Scientist: The target is methylmalonyl-CoA epimerase from Pseudomonadota: MPTRPPTPALPASPPPSPTHMSSSSHSTPRVVSEVALDNSFQGDTIQTCVVTRDMQRTLAGMVKLGIGPWRIYEFGPETCSDMTYRGQPGRYRMKLALAFSGTMMWEVIEPITGPNIYEDFLREHGEGIHHVAQGCNGLPYAERVATYLARGLELIQSGTWQGRVPYAYFGTEGLITTTIEIFDIPADFALPEPLAWYPARP

The starting design is an 80-residue minibinder: MTEAEKREQVRRVAEGFRRQYENYLDNLGDRDSANVLAFYKKVLRAAIKQFGFDDLADELDRAYAEGTPEAMERLFRAID

The predicted pose of the binder on its target:
């Protein structure tokens, strides 16, 4: 029984570079060109963040869509350490609200004092989705940061929340239209008691 | 990526480390500036190793442990 003949293959191409024999060679990095599309660099997206000037209105809208309940926190020097903003020591403050939809984390941020990248976004674009975040894709946090910097991306904001959760933002807006964050939540990290719940404690 | 391109990427990361070293020197005794410097050292070391410059990683470790301005300037010249 004749089957549909397969499309004839073009002549086999050699491997992209014969110098891939050594990891220390001058070969082209694989993550950038040929193997990157297996999500080996970025990892899973685990958070989407909306930046607003009116958290209460935004949370009320989220609840109408069935997203909640929300834990409300304040980020600033009392709850974060080692803060940076565009290569300088950071002193920014914001209100931050978290809600979970399965393994996906929603975040809403209202900046209070800066300078900070959320206020930069509001000034340039108005309210909207500011960033998406990934975990560390099974790598140590510092190695993940190094990977972004080695690709020429700028570390634009960073810190450590509660002494346990390091976070970093990269200047990816010019490349992909949005900002990428990474953070590393330890498996045994318990979320601190929030300042408030919205609309109510579950 | 060529050897020159790899070194340029390491140099860019090293600029961030240098800035935090200068900030550390300007703010001796400040706990946050010391912690940020230690973090940038780890990041620079990871970038150096990622591109296969093992000798530079060893030099970074030695310069950081010595901690003198002279040792740090030797490191920065070696990266340039």
């Amino acid at each position: 029984m004749p089957t549909r003949p397969p499309t004839p293959a073009l002549p086999a191409s050699p491997p992209p570079s014969p110098t891939h024999m050594s990891s220390s060679s001058h070969s082209t990095p694989r993550v950038v060109s040929e193997v990157a599309l297996d999500n080996s660099f970025q990892g899973d997206t685990i958070q989407t963040c909306v930046v607003t000037r009116d958290m209460q209105r935004t949370l009320a809208g989220m609840v109408k869509l069935g997203i909640g309940p929300w834990r409300i926190y304040e980020f600033g020097p009392e709850t974060c350490s080692d803060m940076t903003y565009r290569g300088q020591p950071g002193r920014y403050r914001m209100k931050l609200a978290l809600a979970f939809s399965g393994t996906m984390m929603w975040e809403v941020i209202e900046p209070i004092t800066g300078p900070n990248i959320y206020e930069d976004f509001l000034r340039e674009h108005g309210e909207g989705i500011h960033h998406v975040a990934q975990g560390c894709n099974g790598l140590p946090y510092a190695e993940r940061v190094a990977t972004y910097l080695a690709r020429g991306l700028e570390l634009i904001q960073s810190g450590t929340w509660q002494g346990r959760v390091p976070y970093a933002y990269f200047g990816t807006e010019g490349l992909i239209t949005t900002t990428i964050e990474i953070f590393d939540i330890p498996a045994d990290f318990a979320l601190p008691e929030p300042l408030a719940w919205y609309p109510a404690r579950p | 990526m060529t050897e020159a391109e790899k070194r340029e990427q390491v140099r860019r990361v090293a600029e961030g480390f240098r800035r935090q070293y200068e900030n550390y020197l300007d703010n001796l005794g400040d706990r946050d500036s010391a912690n940020v410097l230690a973090f940038y050292k780890k990041v620079l070391r990871a970038a150096i190793k990622q591109f296969g410059f093992d000798d530079l990683a060893d030099e970074l470790d030695r310069a950081y442990a010595e901690g003198t301005p002279e040792a740090m300037e030797r490191l920065f010249r070696a990266i340039d």

Where is the site?

Colleague: It spans the target's helix from Tyr141 to Arg151, the nearby Gly152 and Leu155, and loop residues between Asp82 and Gly90. All structures and outcomes here are computed, not measured.

Scientist: The starting binder has no reliable pose, so its Val36, in helix 2, has no assignable contacts. Is V36I tolerated without loss of affinity?

Colleague: Yes, and predicted affinity even improves. Ile36 rests against the target's Asp82, Thr84 and Pro89, where its extra carbon probably helps seat the helix. This mutant becomes the template, the design that further substitutions build on.

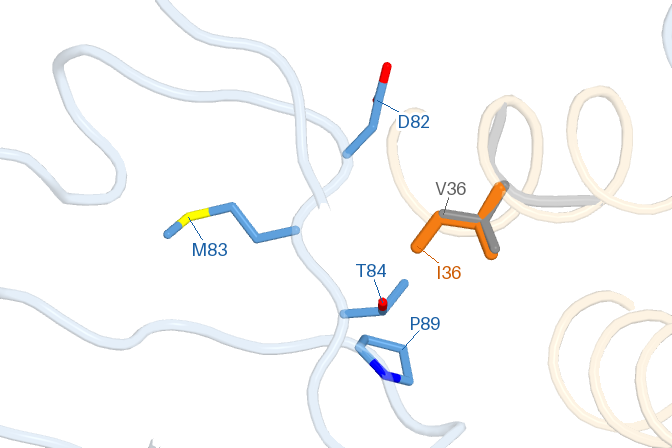
V36I by target Asp82, Met83, Thr84 and Pro89, with the old binder laid onto the new pose, the old side chain gray, the new orange and target residues blue. Throughout, dashed lines are the polar contacts of just the one model drawn; some don't hold up in repeat predictions, and the text doesn't count them.

Scientist: Binder Gln50 grazes target Ala146 and Thr147, while Glu59 in helix 3 has no steady contact. How does Q50R/E59K alter the interaction?

Colleague: The predicted interaction is diminished. Arg50 forms a salt bridge with target Glu143, Lys59 finds no partner, and the pose shifts. Either substitution could be responsible, and neither is kept.

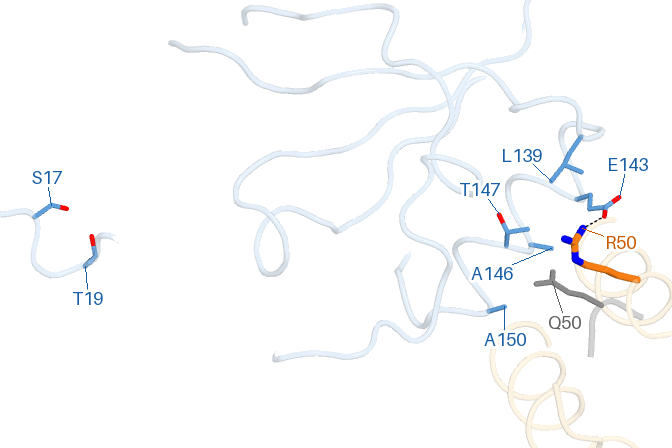
Q50R near target Glu143, Ala146 and Thr147.

Scientist: Binder Ala34, in helix 2, makes no lasting target contact. Does binding survive A34L intact?

Colleague: No, it is predicted to weaken sharply, so alanine stays. The mutant has no dependable pose, leaving no contacts to explain the loss.

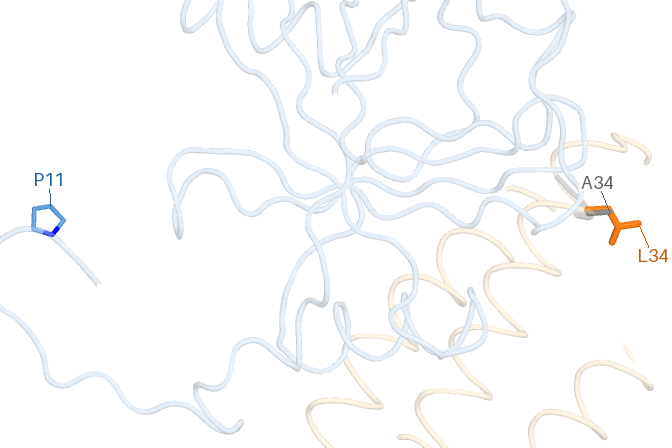
A34L with target Pro11.

Scientist: Binder Lys42 lies against target Ala142. Imagine a version differing from the template only by K42Y. How would its affinity compare?

Colleague: Its predicted affinity is lower. Tyr42 touches target Ala142 and Pro14, and binder Asp32 reaches target Asp82, but binder Ile36 loses target Pro89. Accommodating the ring may disturb the loop contacts. Lysine stays.

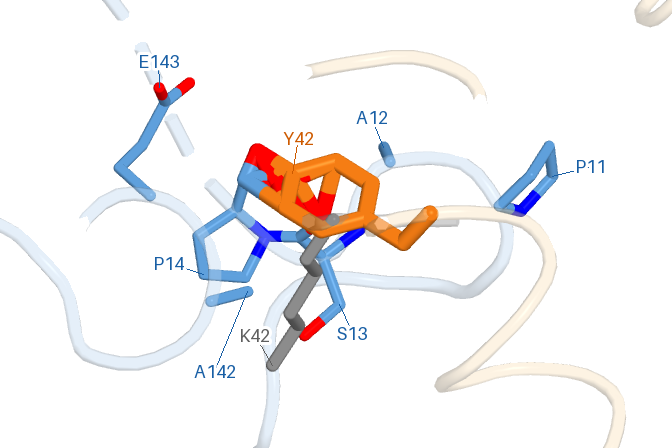
K42Y near target Pro14, Ala142 and Glu143.

Scientist: Binder Ile36 touches target Asp82, Thr84 and Pro89, whereas binder Arg45 has no steady partner. Is I36M/R45W tolerated without loss of affinity?

Colleague: No, much of the predicted affinity is lost, along with any reliable pose. Flexible methionine may fit the loop less well than branched isoleucine, but the tryptophan could equally be responsible. Both are dropped.

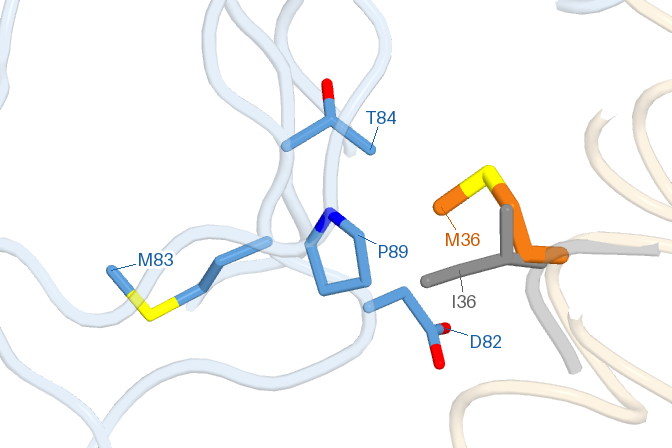
I36M by target Asp82, Thr84 and Pro89.

Scientist: Binder Arg12, in helix 1, only brushes target Gly152. How does R12N alter the interaction?

Colleague: The modelled interaction is enhanced, giving a new template. Asn12 hydrogen-bonds to the backbone of target Ala150 and nestles against that residue and Gly152. A shorter side chain seems to suit this end of the target helix.

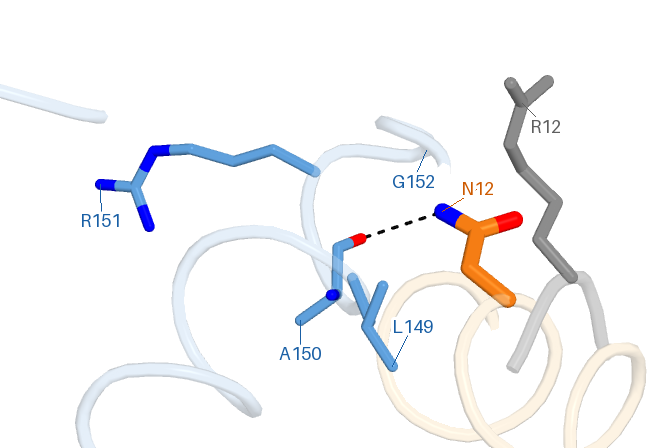
R12N beside target Ala150 and Gly152.

Scientist: Binder Tyr64, in helix 3, touches target Leu10 and Pro11 and hydrogen-bonds to the latter's backbone. Does binding survive Y64L intact?

Colleague: No, predicted binding weakens, so tyrosine stays. Leu64 holds no steady contact, and binder Lys42 loses target Ala142. Leucine presumably falls short because it lacks tyrosine's reach and hydroxyl.

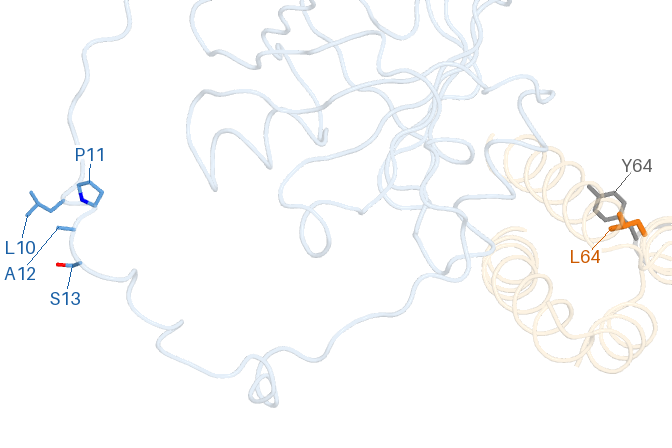
Y64L with target Leu10 and Pro11.

Scientist: Binder Gln9 rests on target Ala150, and binder Asp32 on target Pro89. How would a Q9G/D32Q mutant's affinity compare with the template's?

Colleague: It is predicted to be higher, and both substitutions carry forward. Gly9 just skims target Leu149 and Ala150, while Gln32 hydrogen-bonds to the backbone of target Asp82. The pose shifts: binder Ile36 gains contact with Asp82, binder Met1 and the like-charged Glu5 approach target Glu34, and binder Asn12 loses its contacts. Removing a negative charge near Asp82 may help, though neither substitution is isolated.

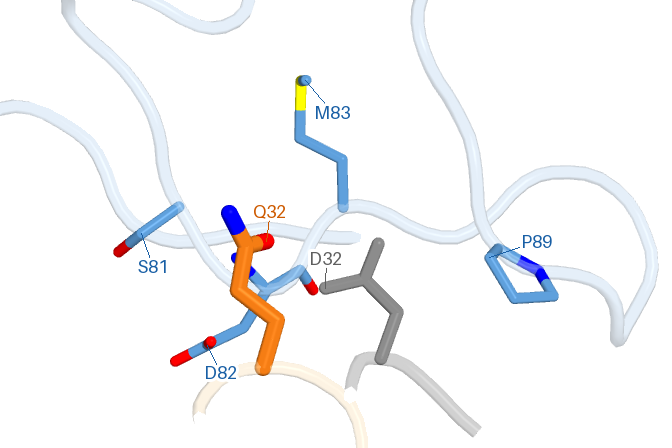
D32Q near target Asp82, Met83 and Pro89.

Scientist: Binder Asn23 grazes target Pro89. Binder Gln50 now touches target Thr147, hydrogen-bonding to it and to the Glu143 backbone. Is N23I/Q50M tolerated without loss of affinity?

Colleague: Yes, and computed affinity improves, making this the template. Ile23 packs against target Pro89, and Met50 against target Glu143 and Ala146. Binder Asn12 regains its hydrogen bond, binder Gln32 adds target Pro89 and a bond to the Met83 backbone, and the contacts with target Glu34 disappear. Nonpolar packing plausibly helps, but the credit cannot be divided.

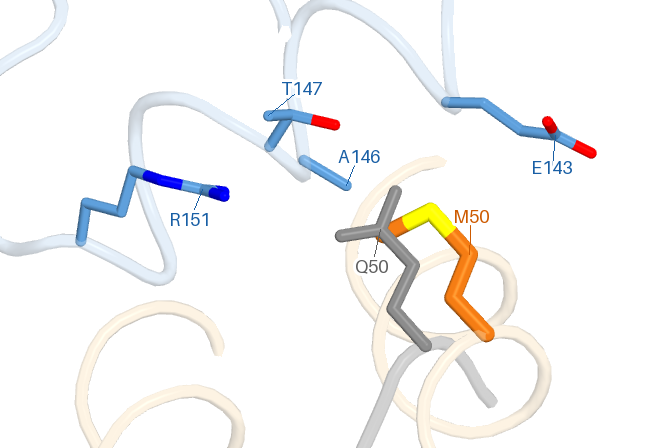
Q50M by target Glu143, Ala146 and Thr147.

Scientist: Asp80, at the binder's C-terminus, has no steady target contact. How does D80N alter the interaction?

Colleague: It leaves the predicted interaction essentially unaltered. Asn80 is also out of contact, so this charge probably matters little. The template stands.

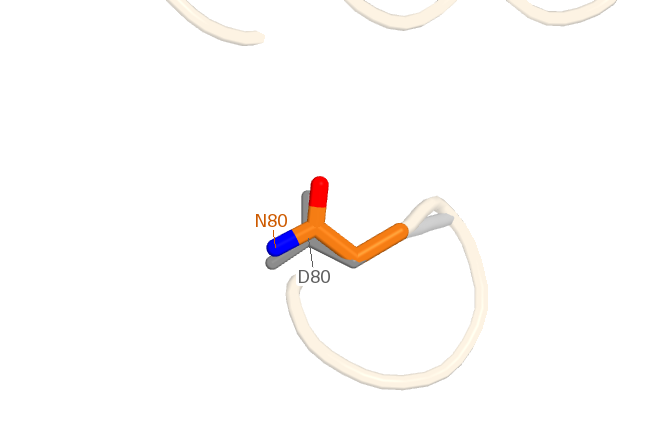
D80N, with the old binder laid onto the new pose and no target residue close enough to draw.

Scientist: Binder Ile23 sits on target Pro89, while Leu28, in a binder loop, has no regular partner. Does binding survive I23N/L28P intact?

Colleague: No, it is expected to weaken, and neither is kept. Asn23 only brushes target Gln88 and Pro89, and Pro28 makes no steady contact. Lost packing is a likely cause, though proline could also strain the binder's loop.

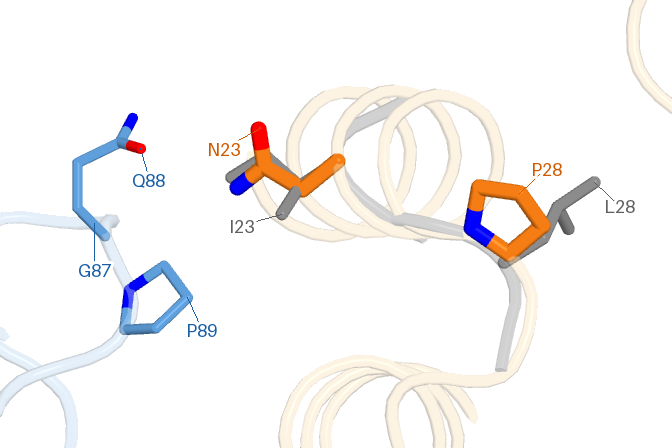
I23N/L28P with target Gly87, Gln88 and Pro89.

Scientist: Binder Gln20 hydrogen-bonds to the backbone of target Gly87, and binder Ala46 touches target Glu143. Imagine the template with Q20S/A46H. How would affinity compare?

Colleague: Predicted affinity is lower, so both are dropped. Ser20 loses the bond, probably being too short. His46 touches target Ala142 and Glu143, and binder Arg19 and Ile23 pick up target Gly87 and Gln88, respectively. Either the missing bond or histidine's bulk could explain the loss.

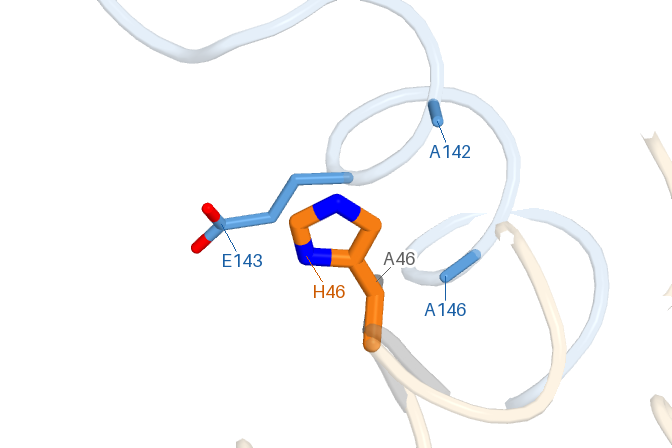
A46H near target Ala142, Glu143 and Ala146.

Scientist: Binder Ala38, in helix 2, has no lasting contact. Is A38G tolerated without loss of affinity?

Colleague: Yes, with predicted affinity about unchanged. Gly38 likewise stays off the target, perhaps why it matters little, while binder Ala46 adds target Ala142. The template keeps alanine.

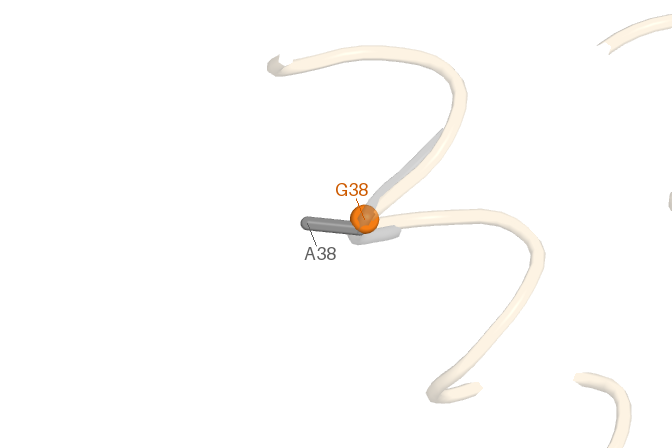
A38G, with no target residue near enough to draw.

Scientist: Binder Ala47 scarcely reaches target Ala146. How does A47M alter the interaction?

Colleague: The modelled interaction is much the same, so it is not adopted. Met47 reaches target Leu149 and Ala150, and binder Phe39 and Met50 add target Leu155 and Thr147, respectively. However, binder Asn12 and Val13 lose Ala150, and binder Gln32 loses its bond to target Met83. The gains and losses may cancel.

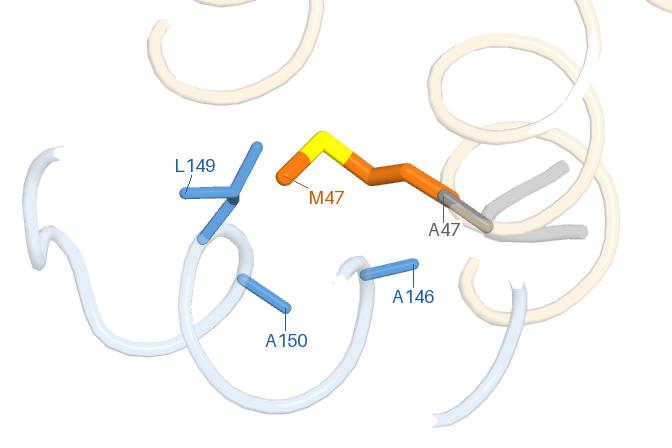
A47M by target Ala146, Leu149 and Ala150.

Scientist: Binder Met50 lies along target Glu143 and Ala146. Does binding survive M50H intact?

Colleague: No, computed binding weakens. His50 keeps no steady contact, suggesting that a polar ring cannot follow this surface as a flexible, nonpolar chain does. Methionine stays.

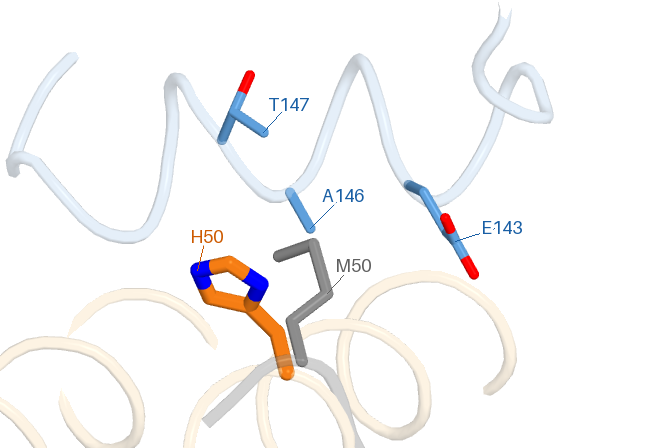
M50H with target Glu143, Ala146 and Thr147.

Scientist: Binder Val13 sits against target Leu149 and Ala150. How would affinity compare if the only difference were V13E?

Colleague: It is predicted to be far lower, so valine stays. Glu13 retains only Leu149. Binder Asn12 loses its hydrogen bond, and binder Gln32 loses target Pro89 and a bond to the Gly90 backbone. Placing a charge against this nonpolar patch is probably costly.

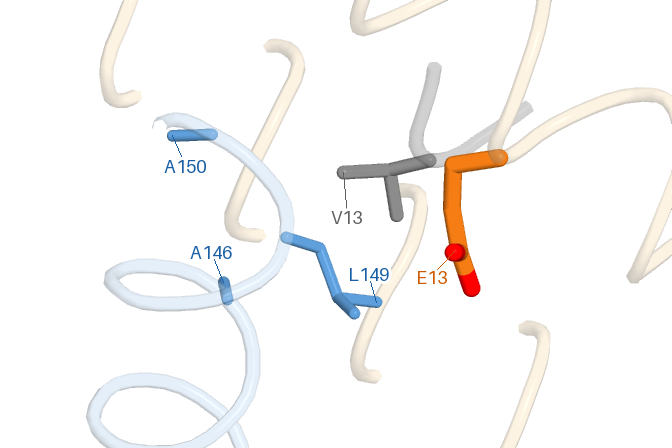
V13E near target Ala146, Leu149 and Ala150.

Scientist: Binder Asn12 hydrogen-bonds to the backbone of target Ala150. Is N12I tolerated without loss of affinity?

Colleague: Yes, predicted affinity is roughly unchanged, and the template stands. Ile12 touches target Gly152, and binder Tyr40 gains target Leu155. Packing can apparently stand in for that hydrogen bond.

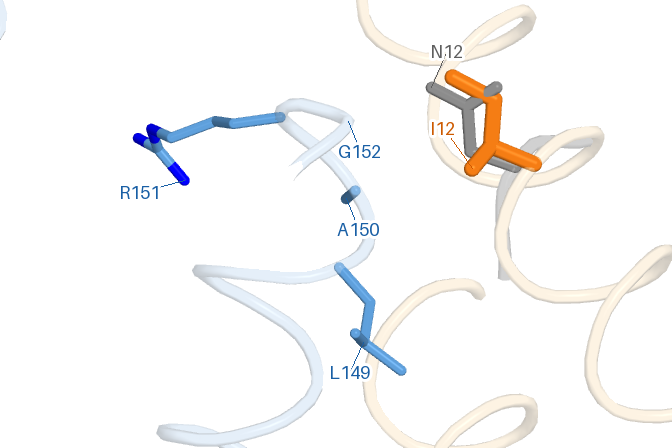
N12I beside target Ala150 and Gly152.

Scientist: Binder Val43 contacts target Ala142, Val145 and Ala146, and binder Ala46 meets target Glu143. How does V43M/A46F alter the interaction?

Colleague: The predicted interaction is diminished, and neither is kept. Met43 adds target Leu149, Phe46 still touches Glu143, and binder Ile23, Gln32 and Phe39 gain packing. Yet binder Gln32, Ile36 and Met50 lose target Gly90, Pro89 and Ala146, respectively. Extra bulk at either position may unsettle the fit.

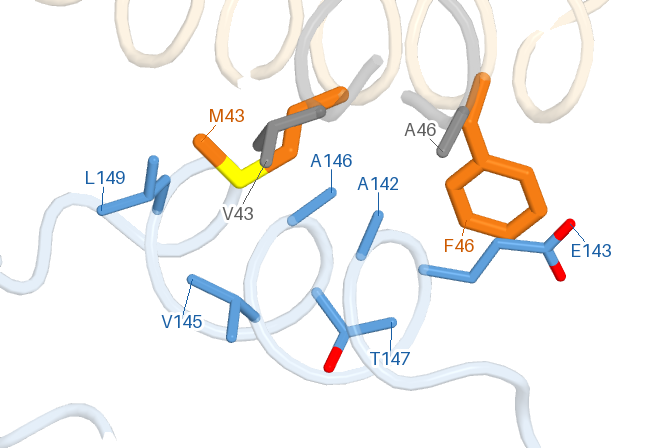
V43M/A46F by target Ala142, Glu143, Val145, Ala146 and Leu149.

Scientist: Which design is best overall?

Colleague: The one carrying Q9G/R12N/N23I/D32Q/V36I/Q50M. Its interface is confidently modelled, and its predicted binding is far better than the starting design's. Its sequence is: MTEAEKREGVRNVAEGFRRQYEIYLDNLGDRQSANILAFYKKVLRAAIKMFGFDDLADELDRAYAEGTPEAMERLFRAID

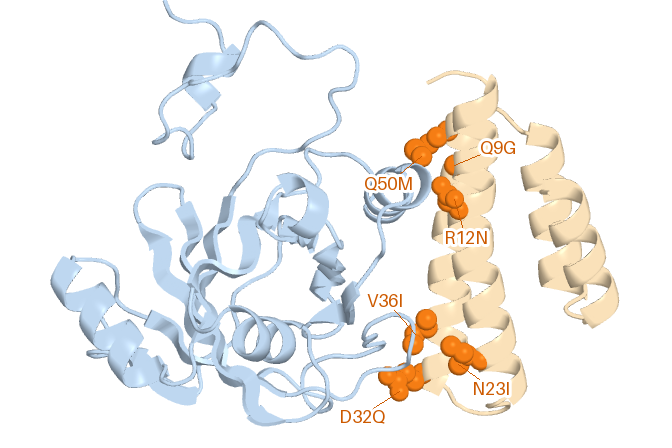
The whole final complex, with the target pale blue, the binder pale orange and side chains that differ from the start as orange spheres.

Scientist: What does this target want from a binder?

Colleague: The predictions favor nonpolar side chains along the target helix. Binder Val13 and Phe51 cover the Ala150 end, Phe39 and Val43 cover target Tyr141, Ala142, Val145 and Ala146, and Met50 lies across target Glu143 and Ala146. At the edges, they favor lysine over tyrosine at binder position 42, and asparagine or isoleucine at 12.

Facing the target loop, they favor binder Ile23 and Ile36 against Pro89, surrounded by neutral amides. Binder Gln20 and Gln32 hydrogen-bond to the target backbone, and binder Asn35 to target Asp82. The support for positions 20, 23 and 32 comes only from paired substitutions, and that for 35, 39 and 51 from contacts alone.

In the binder, the predictions disfavor glutamate at 13, histidine at 50, leucine at 34 or 64, and possibly extra bulk at 43 or 46. Added contacts, even a salt bridge, need not improve predicted binding when the rest of the interface changes with them.